# Fitting an antibody to a BrnT family toxin

A leucine stood out from a helix of our target, a BrnT family toxin, offering its oily side chain to both chains of an antibody Fv. Everything here, from the structures of the complexes to the binding outcomes, was computed rather than measured.

The target sequence: MEFEWDEAKDRANRAKHGIGFEEAARVFLAAHVTVAARPGPDGEARWKVLGPLKRGMIAAVIHTDRQGRIRIISARPAKRRERRIYYGTDSPGQT

The starting antibody: VH: QVQLVQSGAEVKKPGASVKVSCKASGYTFTNDDLNWMRQAPGQGLEWMGLINTNPGLTKYADKFQGRVTFTLDTSISTAYMELSRLRSDDTAVYYCARSDTDLLALDYWGQGTLVTVSS VL: DVVMTQSPLSLPVTLGQPASISCRSSQSLLFVGRFDLLHWYLQKPGQSPQLLIYKASNRFSGVPDRFSGSGSGTDFTLKISRVEAEDVGVYYCMQYLQPPWTFGQGTKLEIK

A model of the two together, with the target as the first chain:
Amino acid sequence: MEFEWDEAKDRANRAKHGIGFEEAARVFLAAHVTVAARPGPDGEARWKVLGPLKRGMIAAVIHTDRQGRIRIISARPAKRRERRIYYGTDSPGQT
Amino acid sequence: QVQLVQSGAEVKKPGASVKVSCKASGYTFTNDDLNWMRQAPGQGLEWMGLINTNPGLTKYADKFQGRVTFTLDTSISTAYMELSRLRSDDTAVYYCARSDTDLLALDYWGQGTLVTVSS
Amino acid sequence: DVVMTQSPLSLPVTLGQPASISCRSSQSLLFVGRFDLLHWYLQKPGQSPQLLIYKASNRFSGVPDRFSGSGSGTDFTLKISRVEAEDVGVYYCMQYLQPPWTFGQGTKLEIK
Repeated sequence: MEFEWDEAKDRANRAKHGIGFEEAARVFLAAHVTVAARPGPDGEARWKVLGPLKRGMIAAVIHTDRQGRIRIISARPAKRRERRIYYGTDSPGQT
Repeated sequence: QVQLVQSGAEVKKPGASVKVSCKASGYTFTNDDLNWMRQAPGQGLEWMGLINTNPGLTKYADKFQGRVTFTLDTSISTAYMELSRLRSDDTAVYYCARSDTDLLALDYWGQGTLVTVSS
Repeated sequence: DVVMTQSPLSLPVTLGQPASISCRSSQSLLFVGRFDLLHWYLQKPGQSPQLLIYKASNRFSGVPDRFSGSGSGTDFTLKISRVEAEDVGVYYCMQYLQPPWTFGQGTKLEIK
């Protein structure tokens, strides 16, 4: 499992959300829920992974696939609806 | 202190099912995933899969997909592994173990449950 | 699947002497360029496995300092500086990078 990201986006994400992309990558090592995210530029498919990052916090990690690598785009605390999807109280794909 | 206590040894006939329990104490059960491994007599360790203890999402190793089911009873901090259509080569000691989110490792293991499948 | 290969598979050791166990993975275990998701376990006779070393080189709580781990990428080593009678058992390396999690074949350490 290989990861990549833009270092400037990682620094900005740490400043804004307190979450580094190295930490965010840990979500992929546990059981998690994946839903479709809004496509990126030129219609590139994006995915949202919902899973625990620190004990008690659910993160939303936006990523895409680049030649078999997981490209992390953003990571933030999950919103209320996203937490409900993770806990099984809502259908995946509703936003 | 973290502790995982498993149910007792079982003897089964081919074609039956077995359900092994794993009761957790000494930590918040819903914070960490539980993994299941097995070890055939005189053999090494084999990962069977994991269950996220909240909300109960599972990941099974391909070898066991379709024969194994992991479930939880969070009210008593207990996980279950059920293996169906048992064969003689399912004879093994079955272990549960906790995935620690910070260590990214299986840090505490249950004592093991011997399941013997014989005709 | 990631294949984990241990060497030797049998390791007879004189009490008080050093011991060394090798583990090789079929692919790099380096996570995000920062640390290796390689762990070492000891299974004493009649017991469940217990964590010794996590992330290649970190001793788990309560593990004596005569145990040390080293290596990176695909090549890893567990060392015991001075073997004691309580160190008898089977040692396993394990990777935690790519599901399914996989173990080495085990190294049986015995006192001769």

Numbering ran sequentially along each chain, not by an antibody convention. I'll label antibody residues heavy-chain or light-chain, and unlabelled residues belong to the target.

That leucine was L29. On one side of it, light-chain loops covered F3, W5 and E22. On the other, heavy-chain loops met A31, H32, V33, Y86 and Y87. Each candidate was compared with the working design, the best so far, and only improvements were carried forward.

## Light-chain F35K

I'd call F35K neutral for predicted binding, and it was not kept. The phenylalanine in CDR-L1 had only grazed E22 and R26. Lysine formed a salt bridge with E22, but light-chain R34 lost its own. Heavy-chain D102 also gained a bridge to R26, yet the gains and losses apparently cancelled.

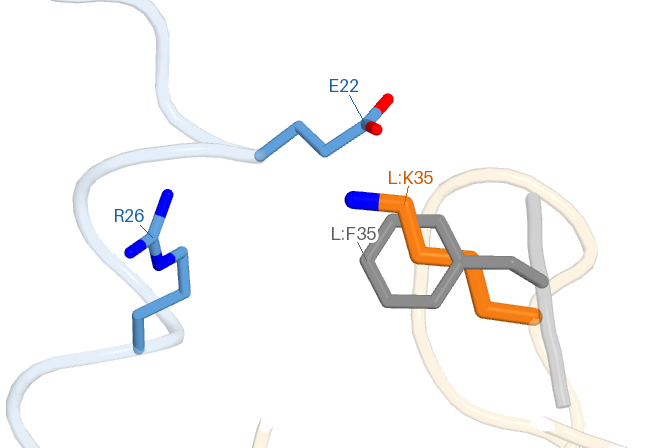
Light-chain F35K, with the old side chain in gray, the new one in orange, and target E22 and R26 in blue. The close-ups each come from a single predicted structure, whose polar contacts are dashed; the description keeps to bonds found in a majority of the models.

## Heavy-chain N52M

The N52M candidate was predicted to associate far less readily than the working design. The asparagine in CDR-H2 had hydrogen-bonded to Y86, a role for which the longer, nonpolar methionine is poorly equipped. That explanation remained a guess, because the new complex could not be modelled reliably.

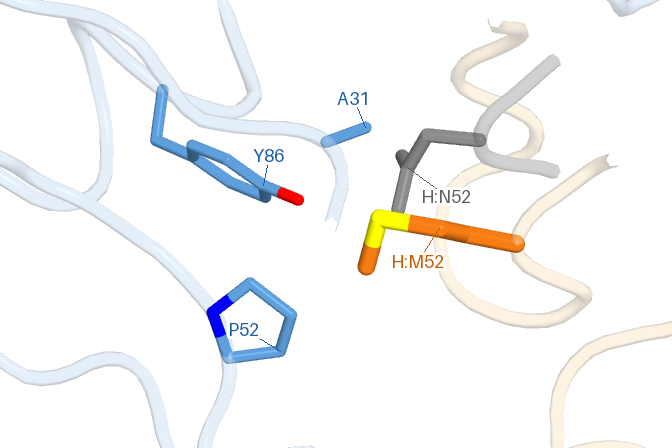
Heavy-chain N52M with target A31, P52 and Y86.

## Heavy-chain T101L

Honestly, T101L looked like a large improvement in predicted binding, and it entered the working design. Threonine in CDR-H3 had hardly reached R26 and R55, whereas leucine settled against P52. The longer hydrophobic side chain probably buried surface that threonine had left uncovered.

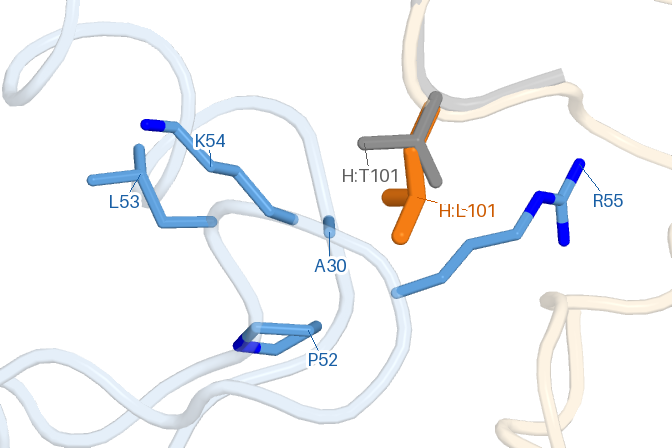
Heavy-chain T101L with target A30, P52, L53, K54 and R55.

## Light-chain F31Y

F31Y probably made a worse binder, by the prediction. The phenylalanine in CDR-L1 had nestled among F3, A25, R26 and L29. Tyrosine kept much of that packing and added hydrogen bonds to the backbone at E22 and R26. Burying a hydroxyl means stripping away its water, and those bonds may not have repaid the cost.

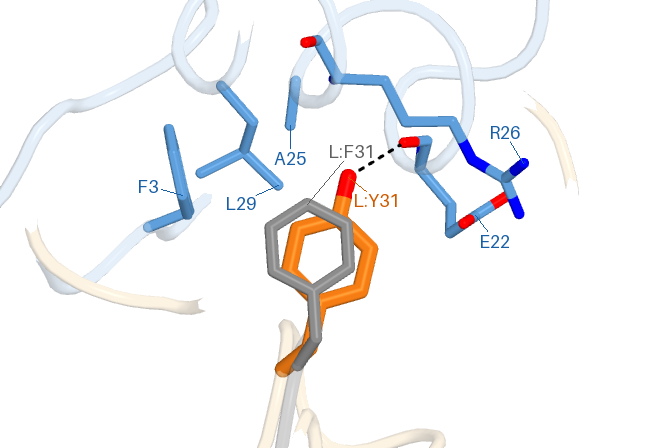
Light-chain F31Y with target F3, E22, A25, R26 and L29.

## Light-chain Q98I

With Q98I, the modelled association seemed to deteriorate sharply. Glutamine in CDR-L3 had hydrogen-bonded to the backbone of M1. Isoleucine, with no polar group on its side chain, merely brushed that residue, and the antibody shifted on the target. Heavy-chain N31 gained contact with R55, but that apparently could not replace a bond that had helped to position the antibody.

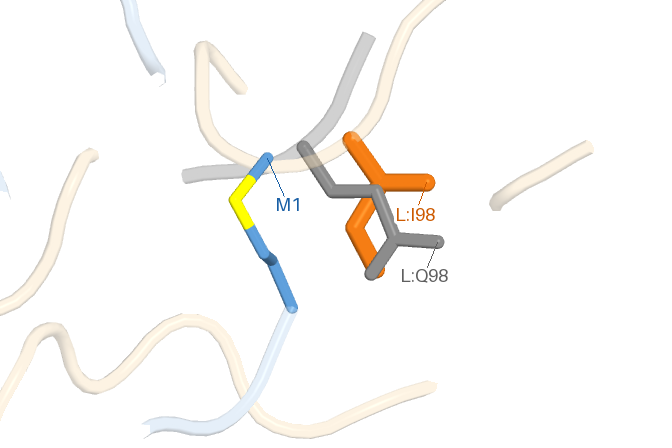
Light-chain Q98I beside target M1.

## Heavy-chain L57F

Think of L57F as a predicted downgrade to binding. Leucine in CDR-H2 had rested against A31, H32, V33 and Y86, and phenylalanine lost H32 from that set. Although heavy-chain N31 and D102 picked up contacts with R55, the rigid ring was perhaps too bulky for this spot.

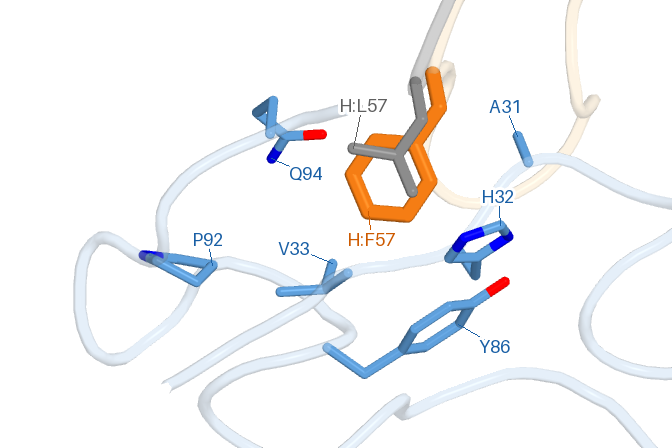
Heavy-chain L57F with target residues including A31, H32, V33 and Y86.

## Heavy-chain P55A

I'd call P55A a predicted winner, and it was carried forward. Alanine in CDR-H2 lay against Y86 and Y87, just as proline had. Nearby, heavy-chain N54 gained a hydrogen bond to Y87, while heavy-chain N52 lost contact with A31. Proline's ring restricts the backbone, so removing it may have let the loop settle more comfortably against the tyrosines.

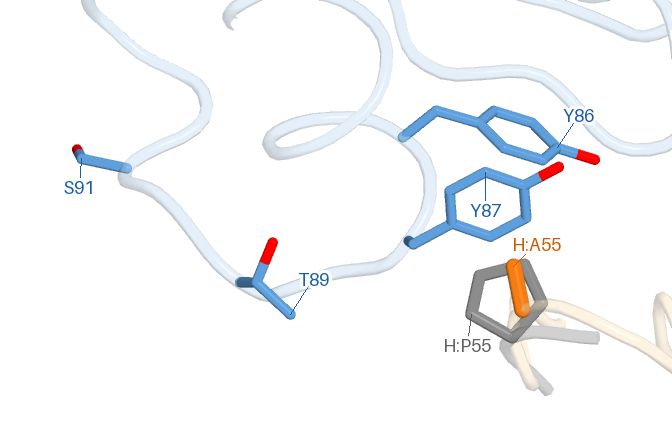
Heavy-chain P55A with target Y86, Y87, T89 and S91.

## Heavy-chain L104I

The L104I candidate was computed to associate less readily than the working design. Both side chains at this CDR-H3 position touched R26 and L29, but with isoleucine, light-chain W101 lost its contact with L29. Moving the branch closer to the backbone may have disturbed how the two chains fitted around the target's leucine.

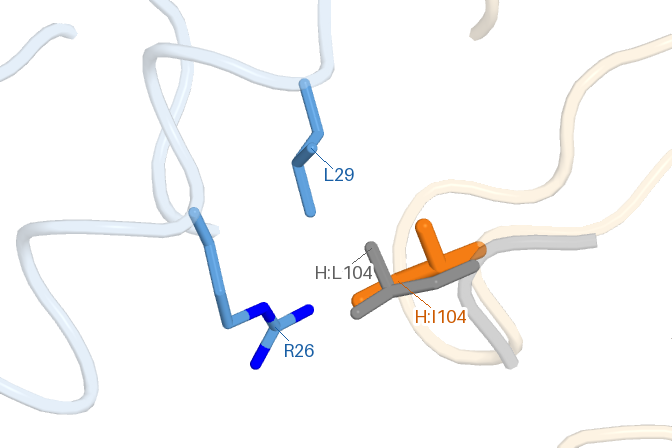
Heavy-chain L104I beside target R26 and L29.

## Light-chain R34K

Honestly, R34K looked like a wash in the prediction, so arginine stayed. Either residue in CDR-L1 lay along E22 and formed a salt bridge with it. Lysine also avoided arginine's close approach to the like-charged R14, without evident benefit. Either positive side chain seemed able to do the job.

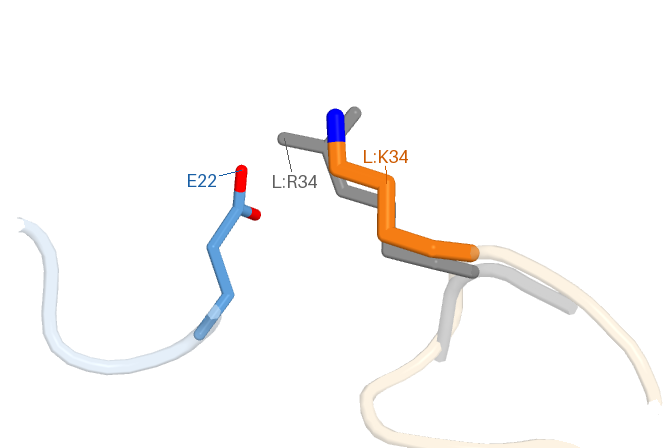
Light-chain R34K beside target E22.

## Light-chain L97F

L97F was probably a neutral change for computed binding, and it was not retained. Leucine in CDR-L3 had only skimmed M1 and L29, while phenylalanine made fuller contact with M1. Chain ends are often mobile, so extra nonpolar contact there may have been worth little.

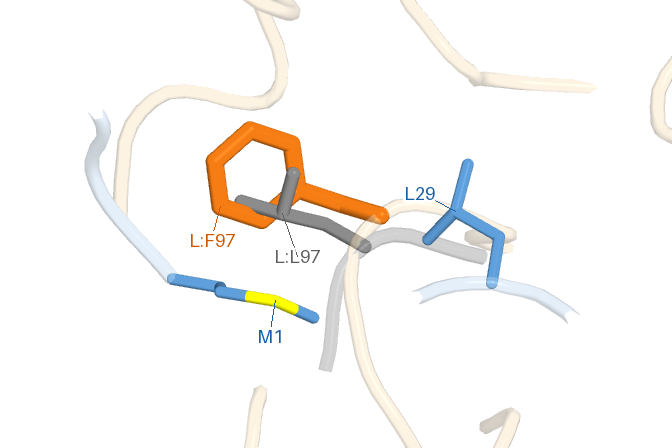
Light-chain L97F with target M1 and L29.

## Heavy-chain L57V

With L57V, the predicted association seemed to improve, and valine joined the working design. It touched the same four residues as leucine, namely A31, H32, V33 and Y86, so the contacts alone did not explain the gain. Taken with the phenylalanine result, it suggested that a compact side chain suited this part of CDR-H2.

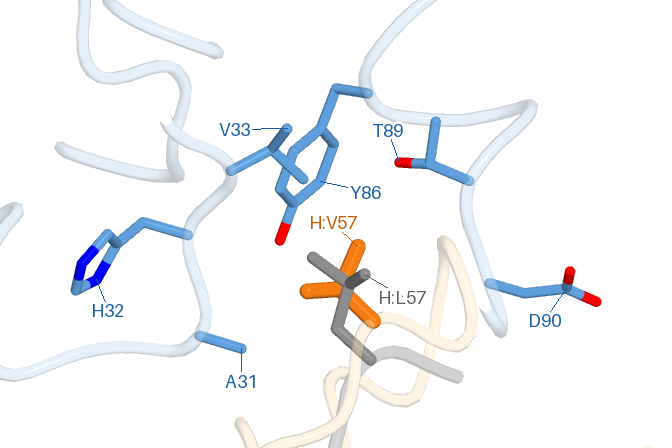
Heavy-chain L57V with target residues including A31, H32, V33 and Y86.

## Light-chain F31L

Think of F31L as a downgrade to modelled binding. Where phenylalanine had spanned F3, A25, R26 and L29, leucine held only F3. Light-chain L97 gained contact with M1 without making up the difference. Being hydrophobic was apparently not enough, and it seemed to take a broad ring to reach both the target's strand and its helix.

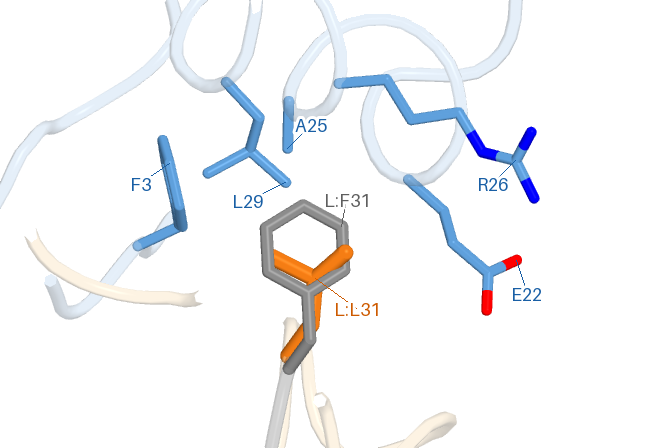
Light-chain F31L with target F3, E22, A25, R26 and L29.

## Heavy-chain L104R

I'd call L104R a loser for predicted binding. Arginine preserved leucine's contacts with R26 and L29 and added a hydrogen bond to the R26 backbone. Light-chain F35 and L37 gained packing too, but heavy-chain N52 lost its packing against Y86, and light-chain W101 parted from L29. That last loss had also accompanied isoleucine, hinting that leucine's shape supported its neighbours.

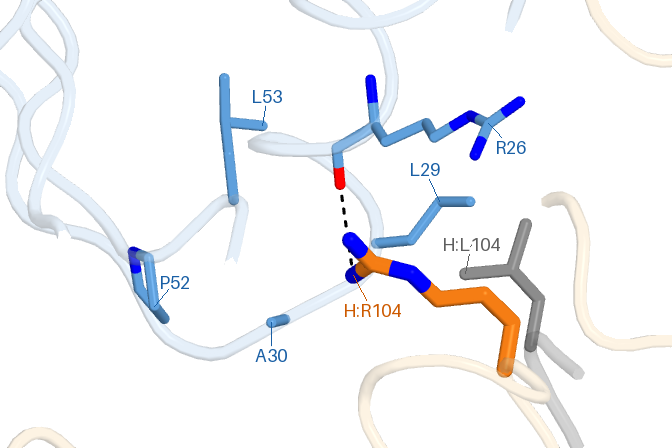
Heavy-chain L104R with target R26, L29, A30, P52 and L53.

## Light-chain F31Y

On the updated working design, the F31Y candidate was predicted to associate less readily. Tyrosine again hydrogen-bonded to the backbone at E22 and R26. It retained phenylalanine's packing with A25, R26 and L29 but lost F3. New bonds from heavy-chain L101 and D102 to R26 did not rescue it, consistent with a cost for placing a hydroxyl here.

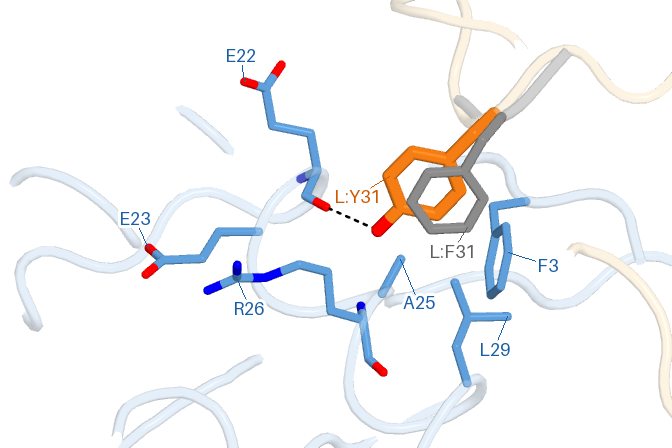
Light-chain F31Y with target F3, E22, E23, A25, R26 and L29.

## Heavy-chain A55S

Honestly, A55S looked like a wash for computed binding, and alanine remained. Serine kept the contacts with Y86 and Y87 and added a hydrogen bond to Y86, while heavy-chain N52 stopped packing against that ring. Both small residues seemed acceptable, which fitted the idea that proline's rigidity had been the limitation.

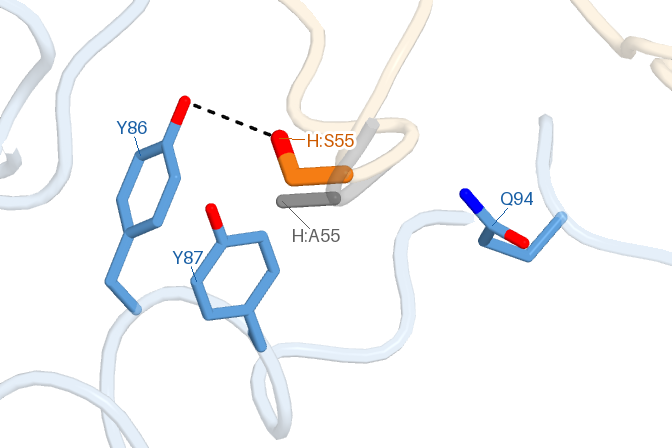
Heavy-chain A55S with target Y86, Y87 and Q94.

## Light-chain L97R

L97R probably made a better binder, according to the prediction, and this candidate became the working design. In place of leucine's glancing contacts with M1 and L29, arginine hydrogen-bonded to the M1 backbone and formed a salt bridge with E2. Light-chain Q98 also gained packing against M1. Since phenylalanine had made no clear difference, polar and charge pairing likely mattered more than bulk.

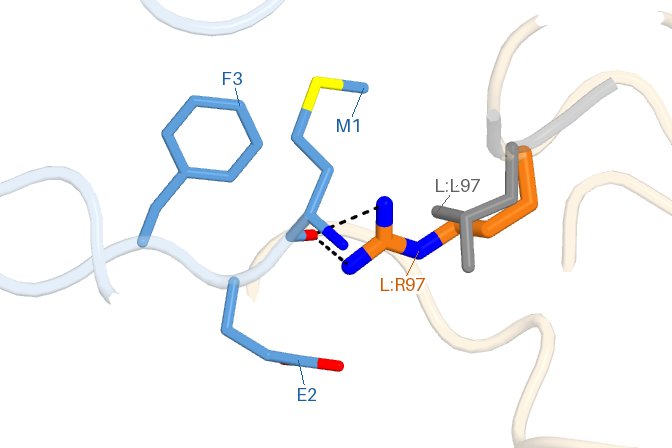
Light-chain L97R with target M1, E2 and F3.

## Light-chain F31Y

With F31Y added alongside light-chain R97, the modelled association seemed to deteriorate. Tyrosine kept F3, A25 and L29, gave up phenylalanine's packing with R26, and hydrogen-bonded to the A25 backbone. Light-chain Y96 gained contact with L29, while light-chain K55 came near the like-charged R26. The details differed across the three backgrounds, leaving the hydroxyl itself as the likeliest common cause.

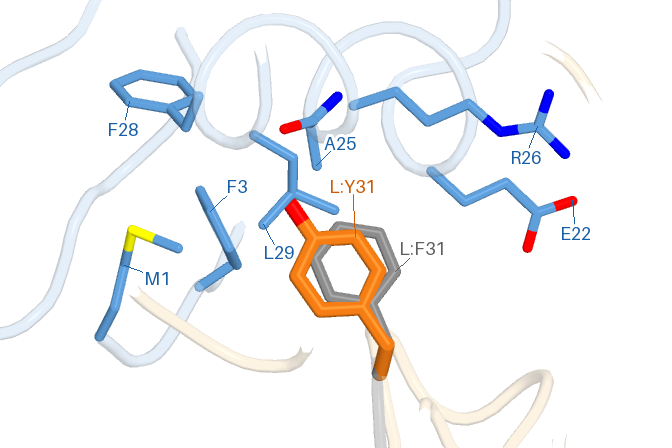
Light-chain F31Y with target residues including F3, A25, R26, F28 and L29.

## Light-chain F31D

Think of F31D as a severe downgrade to predicted binding. Aspartate formed a salt bridge with R26 but surrendered all of the ring's packing against F3, A25, R26 and L29. One charge pair was apparently poor compensation for uncovering a largely nonpolar patch.

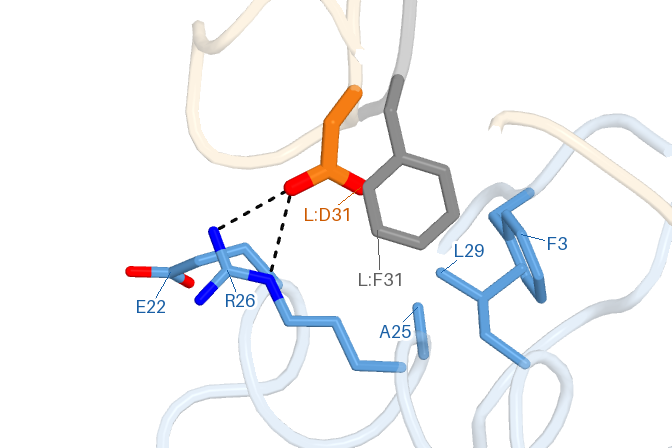
Light-chain F31D with target F3, E22, A25, R26 and L29.

## Heavy-chain P55A/L57V/T101L with light-chain L97R

The best design overall carried these four substitutions and was predicted to bind far better than the starting antibody.

Its sequence: VH: QVQLVQSGAEVKKPGASVKVSCKASGYTFTNDDLNWMRQAPGQGLEWMGLINTNAGVTKYADKFQGRVTFTLDTSISTAYMELSRLRSDDTAVYYCARSDLDLLALDYWGQGTLVTVSS VL: DVVMTQSPLSLPVTLGQPASISCRSSQSLLFVGRFDLLHWYLQKPGQSPQLLIYKASNRFSGVPDRFSGSGSGTDFTLKISRVEAEDVGVYYCMQYRQPPWTFGQGTKLEIK

Its interface was modelled with confidence. Heavy-chain L101, first seen against P52, now lay against L53 and K54, with a backbone hydrogen bond to R26.

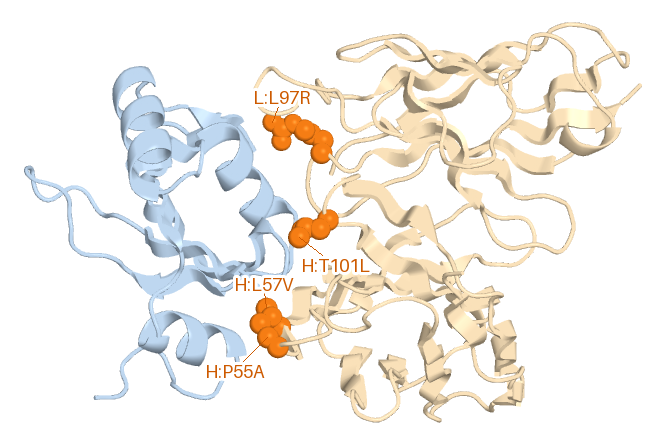
The whole final complex, with the target in pale blue, the antibody in pale orange, and side chains that differ from the start as orange spheres.

## What this target wanted from a binder

At the centre, the predictions favored hydrophobic side chains of particular shapes. Light-chain F31 spanned F3, A25, R26 and L29, while heavy-chain L104 and light-chain W101 shared L29. Leucine at heavy-chain 101 reached the loop from P52 to K54 and brought the largest predicted gain.

Around Y86 and Y87, they favored compact residues: alanine or serine at heavy-chain 55 and valine at heavy-chain 57, with heavy-chain N52 and N54 supplying hydrogen bonds. Toward the target's amino terminus, they favored polar partners, with light-chain Q98 at the M1 backbone and light-chain R97 at E2. Either arginine or lysine at light-chain 34 served E22.

The predictions argued against tyrosine, leucine or aspartate at light-chain 31, isoleucine or arginine at heavy-chain 104, and a bulky ring at heavy-chain 57. They strongly disfavored the nonpolar replacements tried for heavy-chain N52 and light-chain Q98. An added hydrogen bond or salt bridge was no guarantee of better predicted binding, least of all when it meant replacing a hydrophobic side chain that already fitted well.